An arginine on an exposed β-strand, with leucines on either side of it, marked the site on the target, the hydrogenase maturation factor HypA from Campylobacterota.

The target sequence was: MHELAIIQDLLNVCEENAHKNNANKILKIELKIGRLSGVEAHYLHRAFEGFKSEKMFENAELIIHIQDVVIKCESCGFEGGIKKNRFVCIVCGGTRLKVIDGEELLLLRLEME

The 74-residue minibinder began as: VASSRDRLRRLARENRDVFERAAEAARRASGDSGSRRVAIIELTERFDDNGEPVLKDFEVTVLTRAEYEALRAQ

All structures and binding outcomes described here were predicted by computation, and none was measured.

That arginine was target R109. The binder's first strand ran alongside it, with A39, I41 and L43 making backbone hydrogen bonds to target M112, L110 and L108. The binder's first helix lay against a helical stretch of the target and the leucines nearby, while its second helix reached target L27, E111 and E113. Each trial mutated the incumbent, the best binder up to that point.

In trial 1, following R16W and Y68I, the target was predicted to be bound far worse. In the first helix, R16 had formed a salt bridge with target E16, and in the second, Y68 had rested on target L27 and hydrogen-bonded to E111. Neither replacement could preserve those polar interactions, and the variant could not be placed reliably.

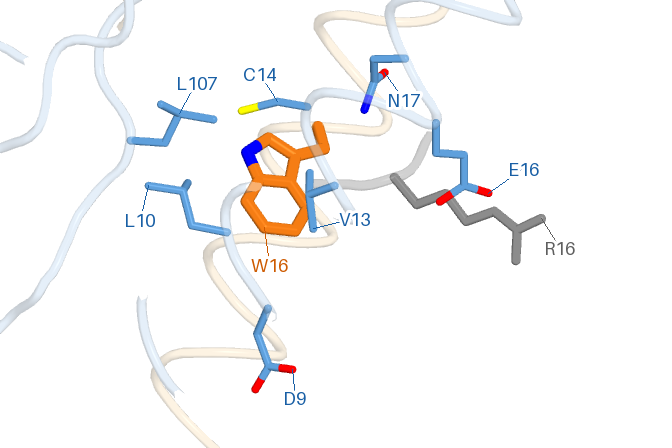
R16W overlaid on the earlier pose near target V13, E16 and N17, with the old side chain gray, the new one orange and target residues blue. The close-ups each come from a single predicted structure, whose polar contacts are dashed; a bond that most other predictions lack is treated as absent in the text.

Trial 2 paired I40Y with D49N, and modelled affinity was far lower. Strand residue I40 had lain across target R109 and E111, whereas loop residue D49 had no lasting contact. No dependable complex emerged, perhaps because tyrosine fitted poorly where a β-branched side chain had been.

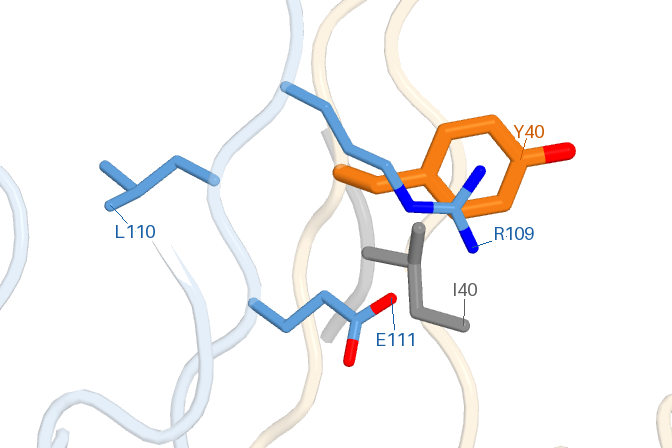
I40Y overlaid on the earlier pose beside target R109, L110 and E111.

The R37D and A39V variant of trial 3 gained greatly in predicted affinity and became the incumbent. Loop position 37 only grazed target M112 and E113 with either charge. On the strand, V39 kept the backbone bond to target M112 and added packing against it. Valine's extra nonpolar surface and preference for strands offered a plausible explanation, though the mutations were not tested separately.

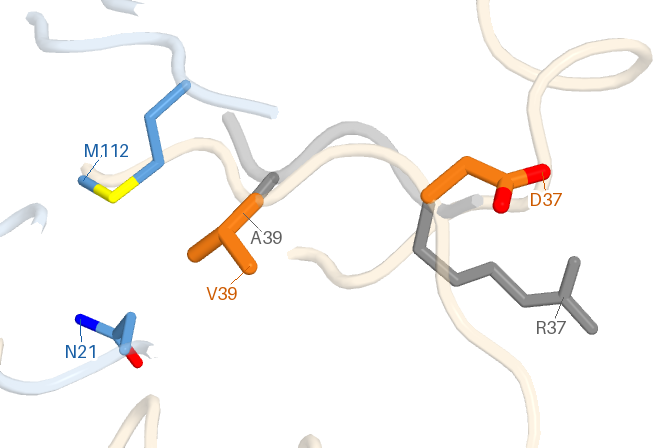
A39V and R37D with target N21 and M112.

Introduced into the incumbent in trial 4, A23T and L71A produced a loss in computed binding. In the first helix, A23 had nestled against target N17 and K20. Threonine hydrogen-bonded to that asparagine, but binder N15 and R16 lost packing, suggesting that the added bulk nudged the helix. In the second helix, L71A removed only a faint contact with target R109.

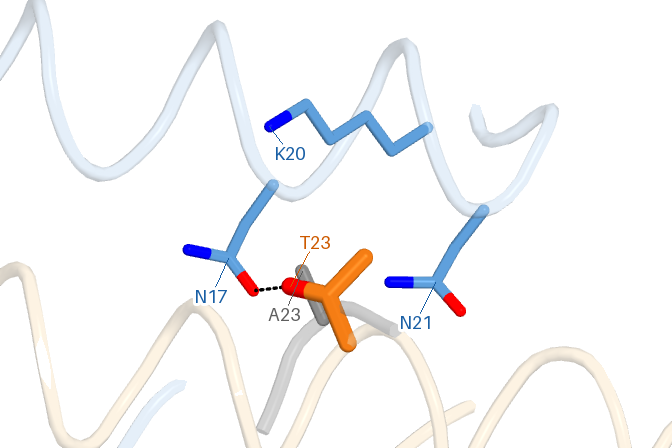
A23T among target N17, K20 and N21.

Taken together, R7H and R65K in trial 5 appeared neutral for predicted binding and were not kept. Position 7 in the first helix remained at the fringe of target E103. In the second helix, lysine preserved the positive charge and the salt bridge to target E113.

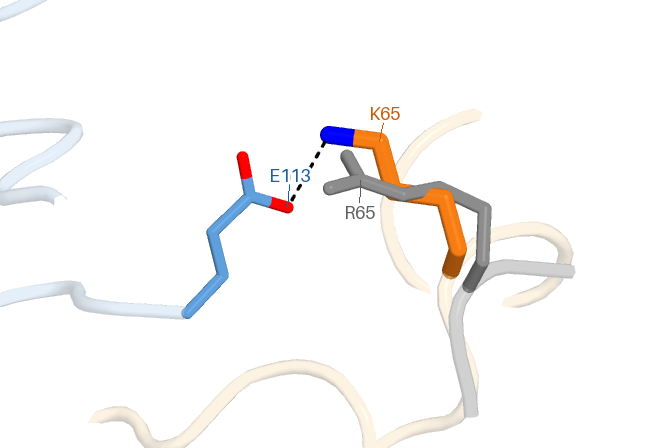
R65K next to target E113.

After N15V and I40Y in trial 6, the target was expected to be held far more weakly. From the first helix, N15 had contacted target L106 and L107 and hydrogen-bonded to the latter's backbone, which a valine side chain cannot do. Tyrosine again replaced the isoleucine over target R109 and E111, and again no trustworthy arrangement was found.

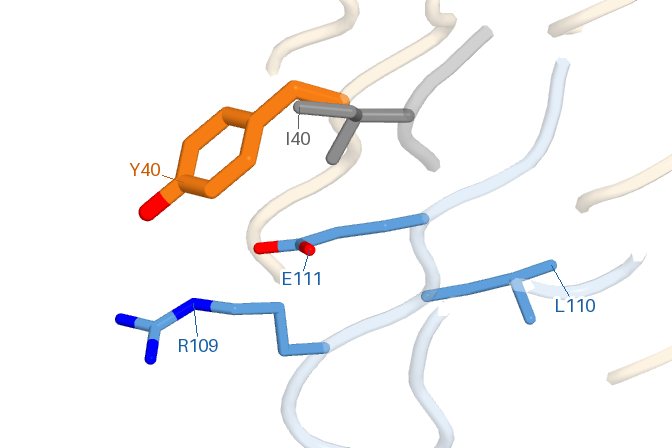
I40Y with target R109, L110 and E111.

For N15I with I40W, in trial 7, computed affinity was far below the incumbent's. W40 still lay on target R109 and E111, but the binder shifted, and I15 met target C14 instead of L106 and L107. The lost hydrogen bond at position 15 or the bulky indole could each have caused the move.

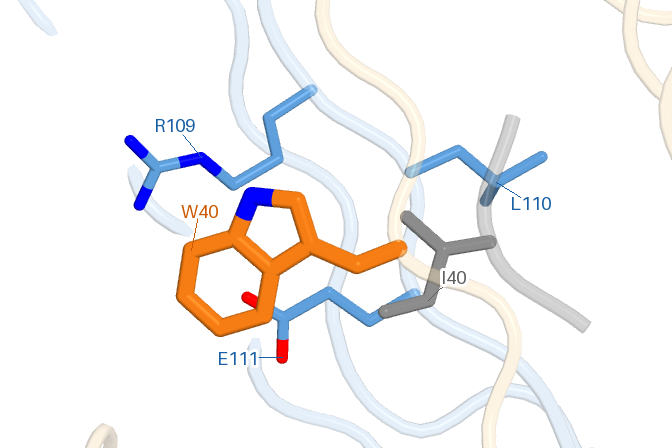
I40W beside target R109, L110 and E111.

The F19E and L71R variant of trial 8 lost much of its predicted affinity. In the first helix, F19 had covered target L107. Glutamate instead paired with target K20 in a displaced pose, and R71 found no stable partner. The new salt bridge was probably a poor exchange for nonpolar packing.

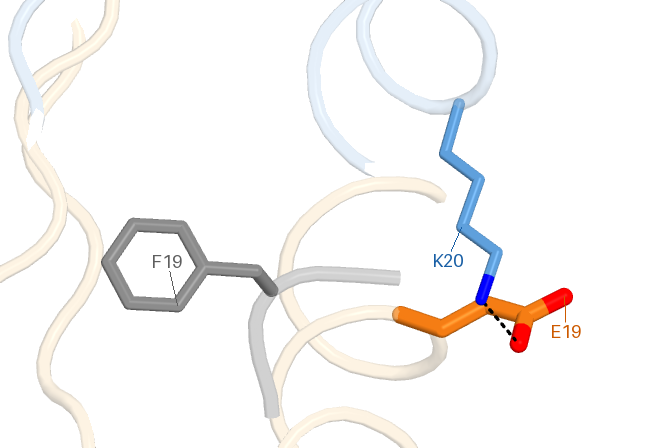
F19E and target K20, with the earlier binder overlaid on the new pose.

In trial 9, E52R and R65P produced no net change in modelled binding, and the incumbent stayed. On the second strand, position 52 kept its contact with target I100 but traded a salt bridge to K98 for a like-charge approach. Proline at 65 gave up the bridge to target E113. Neither bridge seemed essential, although a new one between binder E45 and target K32 may have compensated.

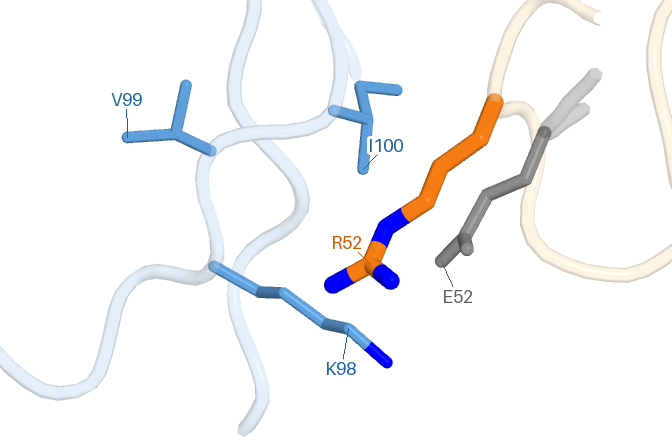
E52R near target K98, V99 and I100.

As a pair, A22E and E24D in trial 10 appeared strongly to disfavor predicted binding. Both sat in the first helix, where A22 had no persistent target contact and E24 only brushed target K20. The variant had no reliable placement, a result those contacts did not explain.

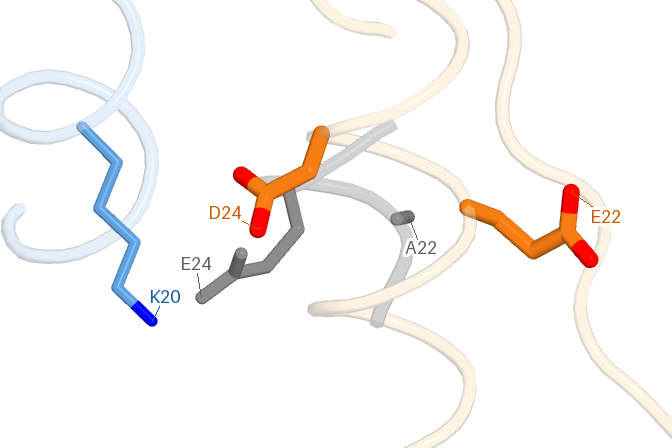
A22E and E24D overlaid on the earlier pose near target K20.

Following E52Q and Y68F in trial 11, the target was predicted to be bound less well. Q52 still touched target K98 and I100 but lacked the charge for a salt bridge. F68 stayed on target L27 but, without the hydroxyl, lost its hold on E111. Since the K98 bridge had been expendable in trial 9, the tyrosine change was the likelier cause.

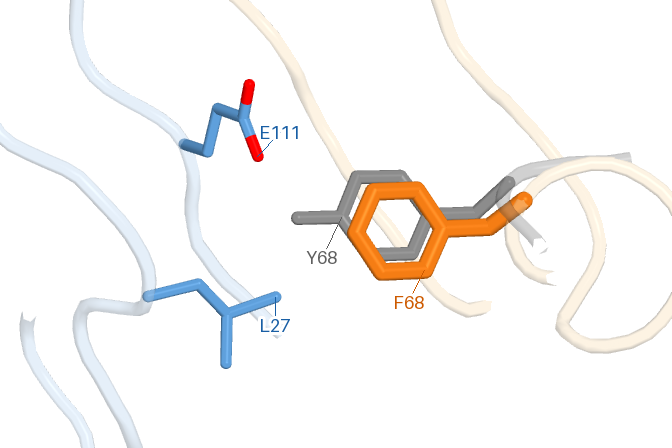
Y68F with target L27 and E111.

Trial 12 combined F19I with R65Y, and modelled affinity was similar, so neither was retained. I19 packed against target V13, N17 and L107, while Y65 hardly reached target E113. This suggested that position 19 could work with a nonpolar side chain that was not aromatic.

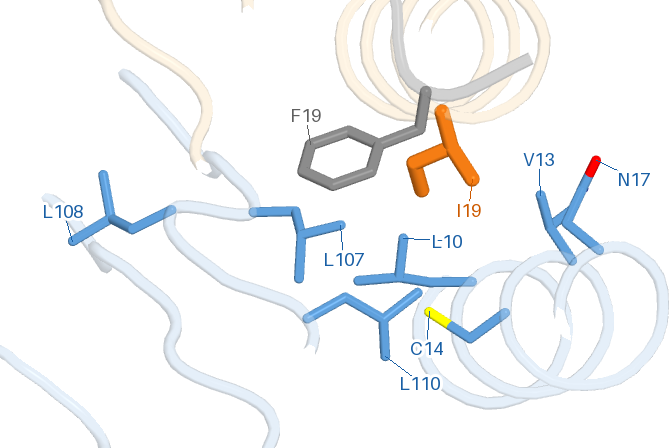
F19I among target V13, N17, L107 and L110.

The L8F and I41L variant of trial 13 lost predicted affinity by a wide margin. In the first helix, position 8 left target L105 for H2 and G38. On the strand, L41 kept its backbone bond to target L110 and even added packing on L110 and M112. The redirected contact at 8 or the loss of β-branching at 41 may have outweighed that gain.

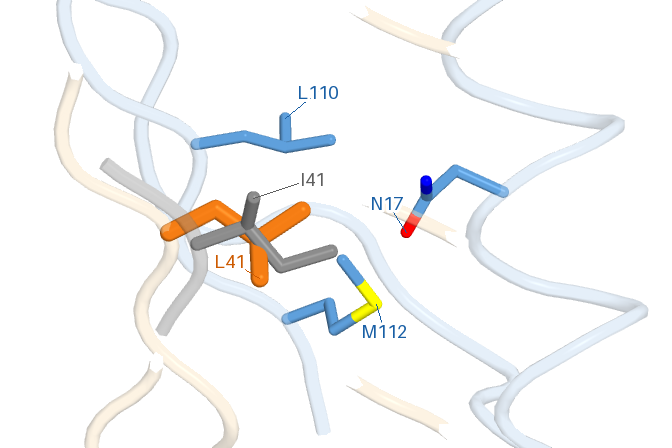
I41L near target N17, L110 and M112.

Introduced in trial 14, R36T and V39Y produced a large loss in computed binding. Loop residue 36 lost its hydrogen bond to the backbone of target N21, and Y39 took it over while staying on M112. Binder K-free helix contacts also suffered, with L11 leaving target E104 and N15 losing its bond to target L107. The large ring may have pushed the partners out of their earlier fit.

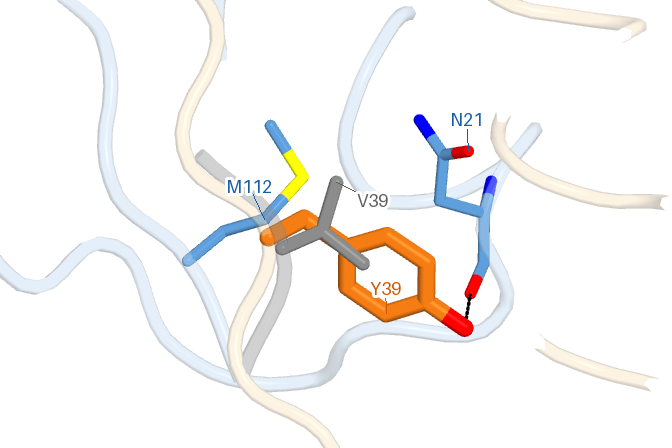
V39Y with target N21 and M112.

Together, L11K and D37K in trial 15 appeared to favor predicted binding, and this variant became the incumbent. In the first helix, L11 had leaned on the acidic target residue E104. Lysine kept that packing and added a salt bridge, while position 37 still only skimmed target M112 and E113. Charge matching at 11 was the more evident explanation, though it was not isolated.

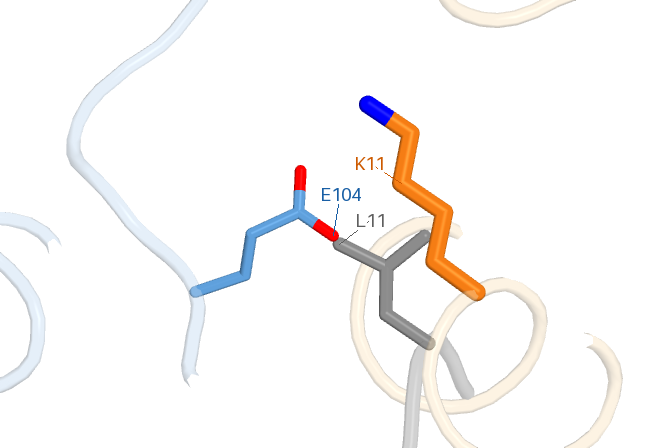
L11K beside target E104.

After N15D and I40S in trial 16, the target was expected to be bound far worse. S40 hydrogen-bonded to target R109 and still touched E111, but D15 lost its grip on target L106 and L107. The binder shifted, breaking the bridge from K11 to target E104. Aspartate lacks asparagine's hydrogen-bond donor and serine offers little nonpolar surface, so either could have contributed.

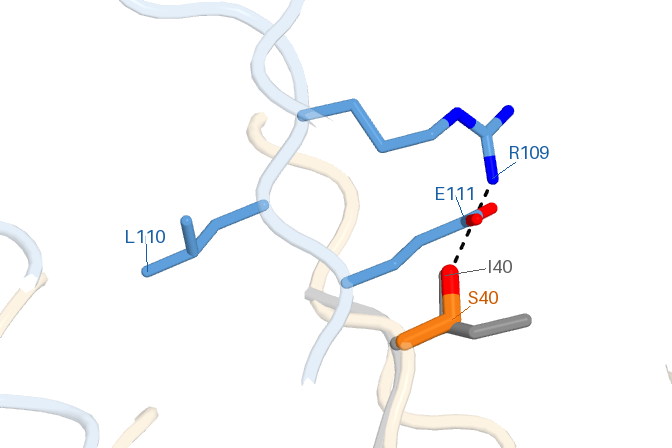
I40S near target R109, L110 and E111.

With E20S and N50D, in trial 17, computed affinity was about level with the incumbent's, and the pair was set aside. In the first helix, S20 turned a glancing contact with target K20 into a hydrogen bond. Loop residue 50 remained bonded to target K72, now through backbone.

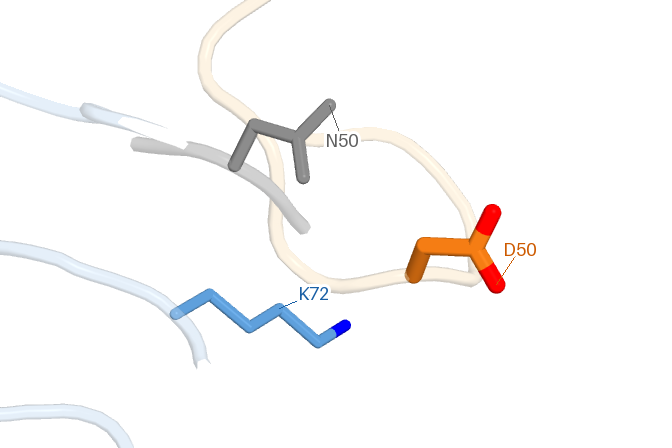
N50D and target K72, with the earlier binder overlaid on the new pose.

The F19M and E20S variant of trial 18 gained predicted affinity and took over as incumbent. F19 had spread across target L107 through L110, whereas M19 settled on L107 and L110, and S20 again hydrogen-bonded to target K20. E20S had been part of a neutral pair in trial 17, which pointed toward flexible methionine fitting the leucines better, although a joint effect remained possible.

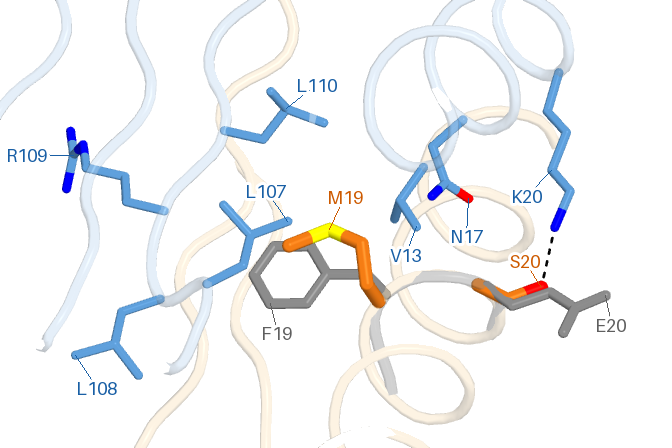
F19M and E20S with target K20, L107 and L110.

In trial 19, L8M and E42D produced a steep loss in modelled binding. Position 8 moved from target E104 to I6 and L105, and its binder neighbor R7 lost salt bridges to target E103 and E104. On the strand, the shorter D42 still paired with target R109. Disturbance at the start of the helix was a plausible cause, but the two effects could not be separated.

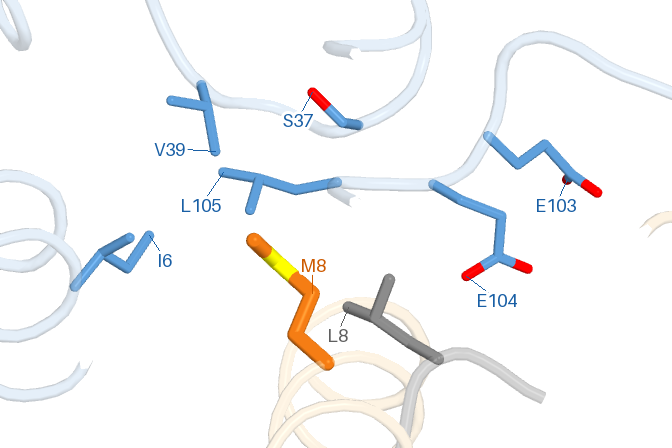
L8M among target I6, E103, E104 and L105.

The best design overall came from trial 18 and was predicted to bind far better than the start. It carried L11K, F19M, E20S, R37K and A39V.

Its sequence was: VASSRDRLRRKARENRDVMSRAAEAARRASGDSGSRKVVIIELTERFDDNGEPVLKDFEVTVLTRAEYEALRAQ

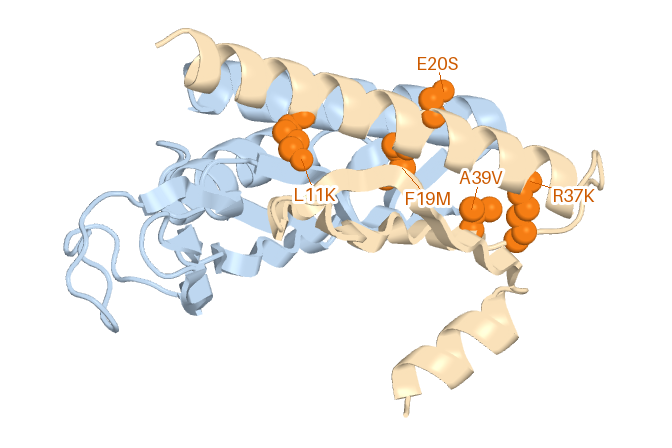
The final complex, with the target pale blue, the binder pale orange and side chains that differ from the start shown as orange spheres.

The predictions favored a binder whose strand paired with target L108, L110 and M112 and carried β-branched, nonpolar side chains: valine at 39 and isoleucine at 40 and 41. Next to them, E42 met the charge of target R109. In the first helix, the preferred set was leucine at 8, lysine at 11 facing target E104, asparagine at 15 for the backbone of target L107, a nonpolar residue such as methionine at 19, and small alanine at 23. In the second helix, tyrosine at 68 supplied both a ring for target L27 and a hydroxyl for E111. Binder positions 37 and 65 appeared tolerant of change.

Because the mutations came in pairs, the things to avoid remained inferences. Predicted binding fell in variants with aromatics at binder positions 39 or 40, serine at 40, leucine at 41, glutamate at 19 or 22, or any tested replacement of L8, N15 or Y68. A new local contact seldom seemed to help when it cost the first helix its hold on target E104, L106 and L107.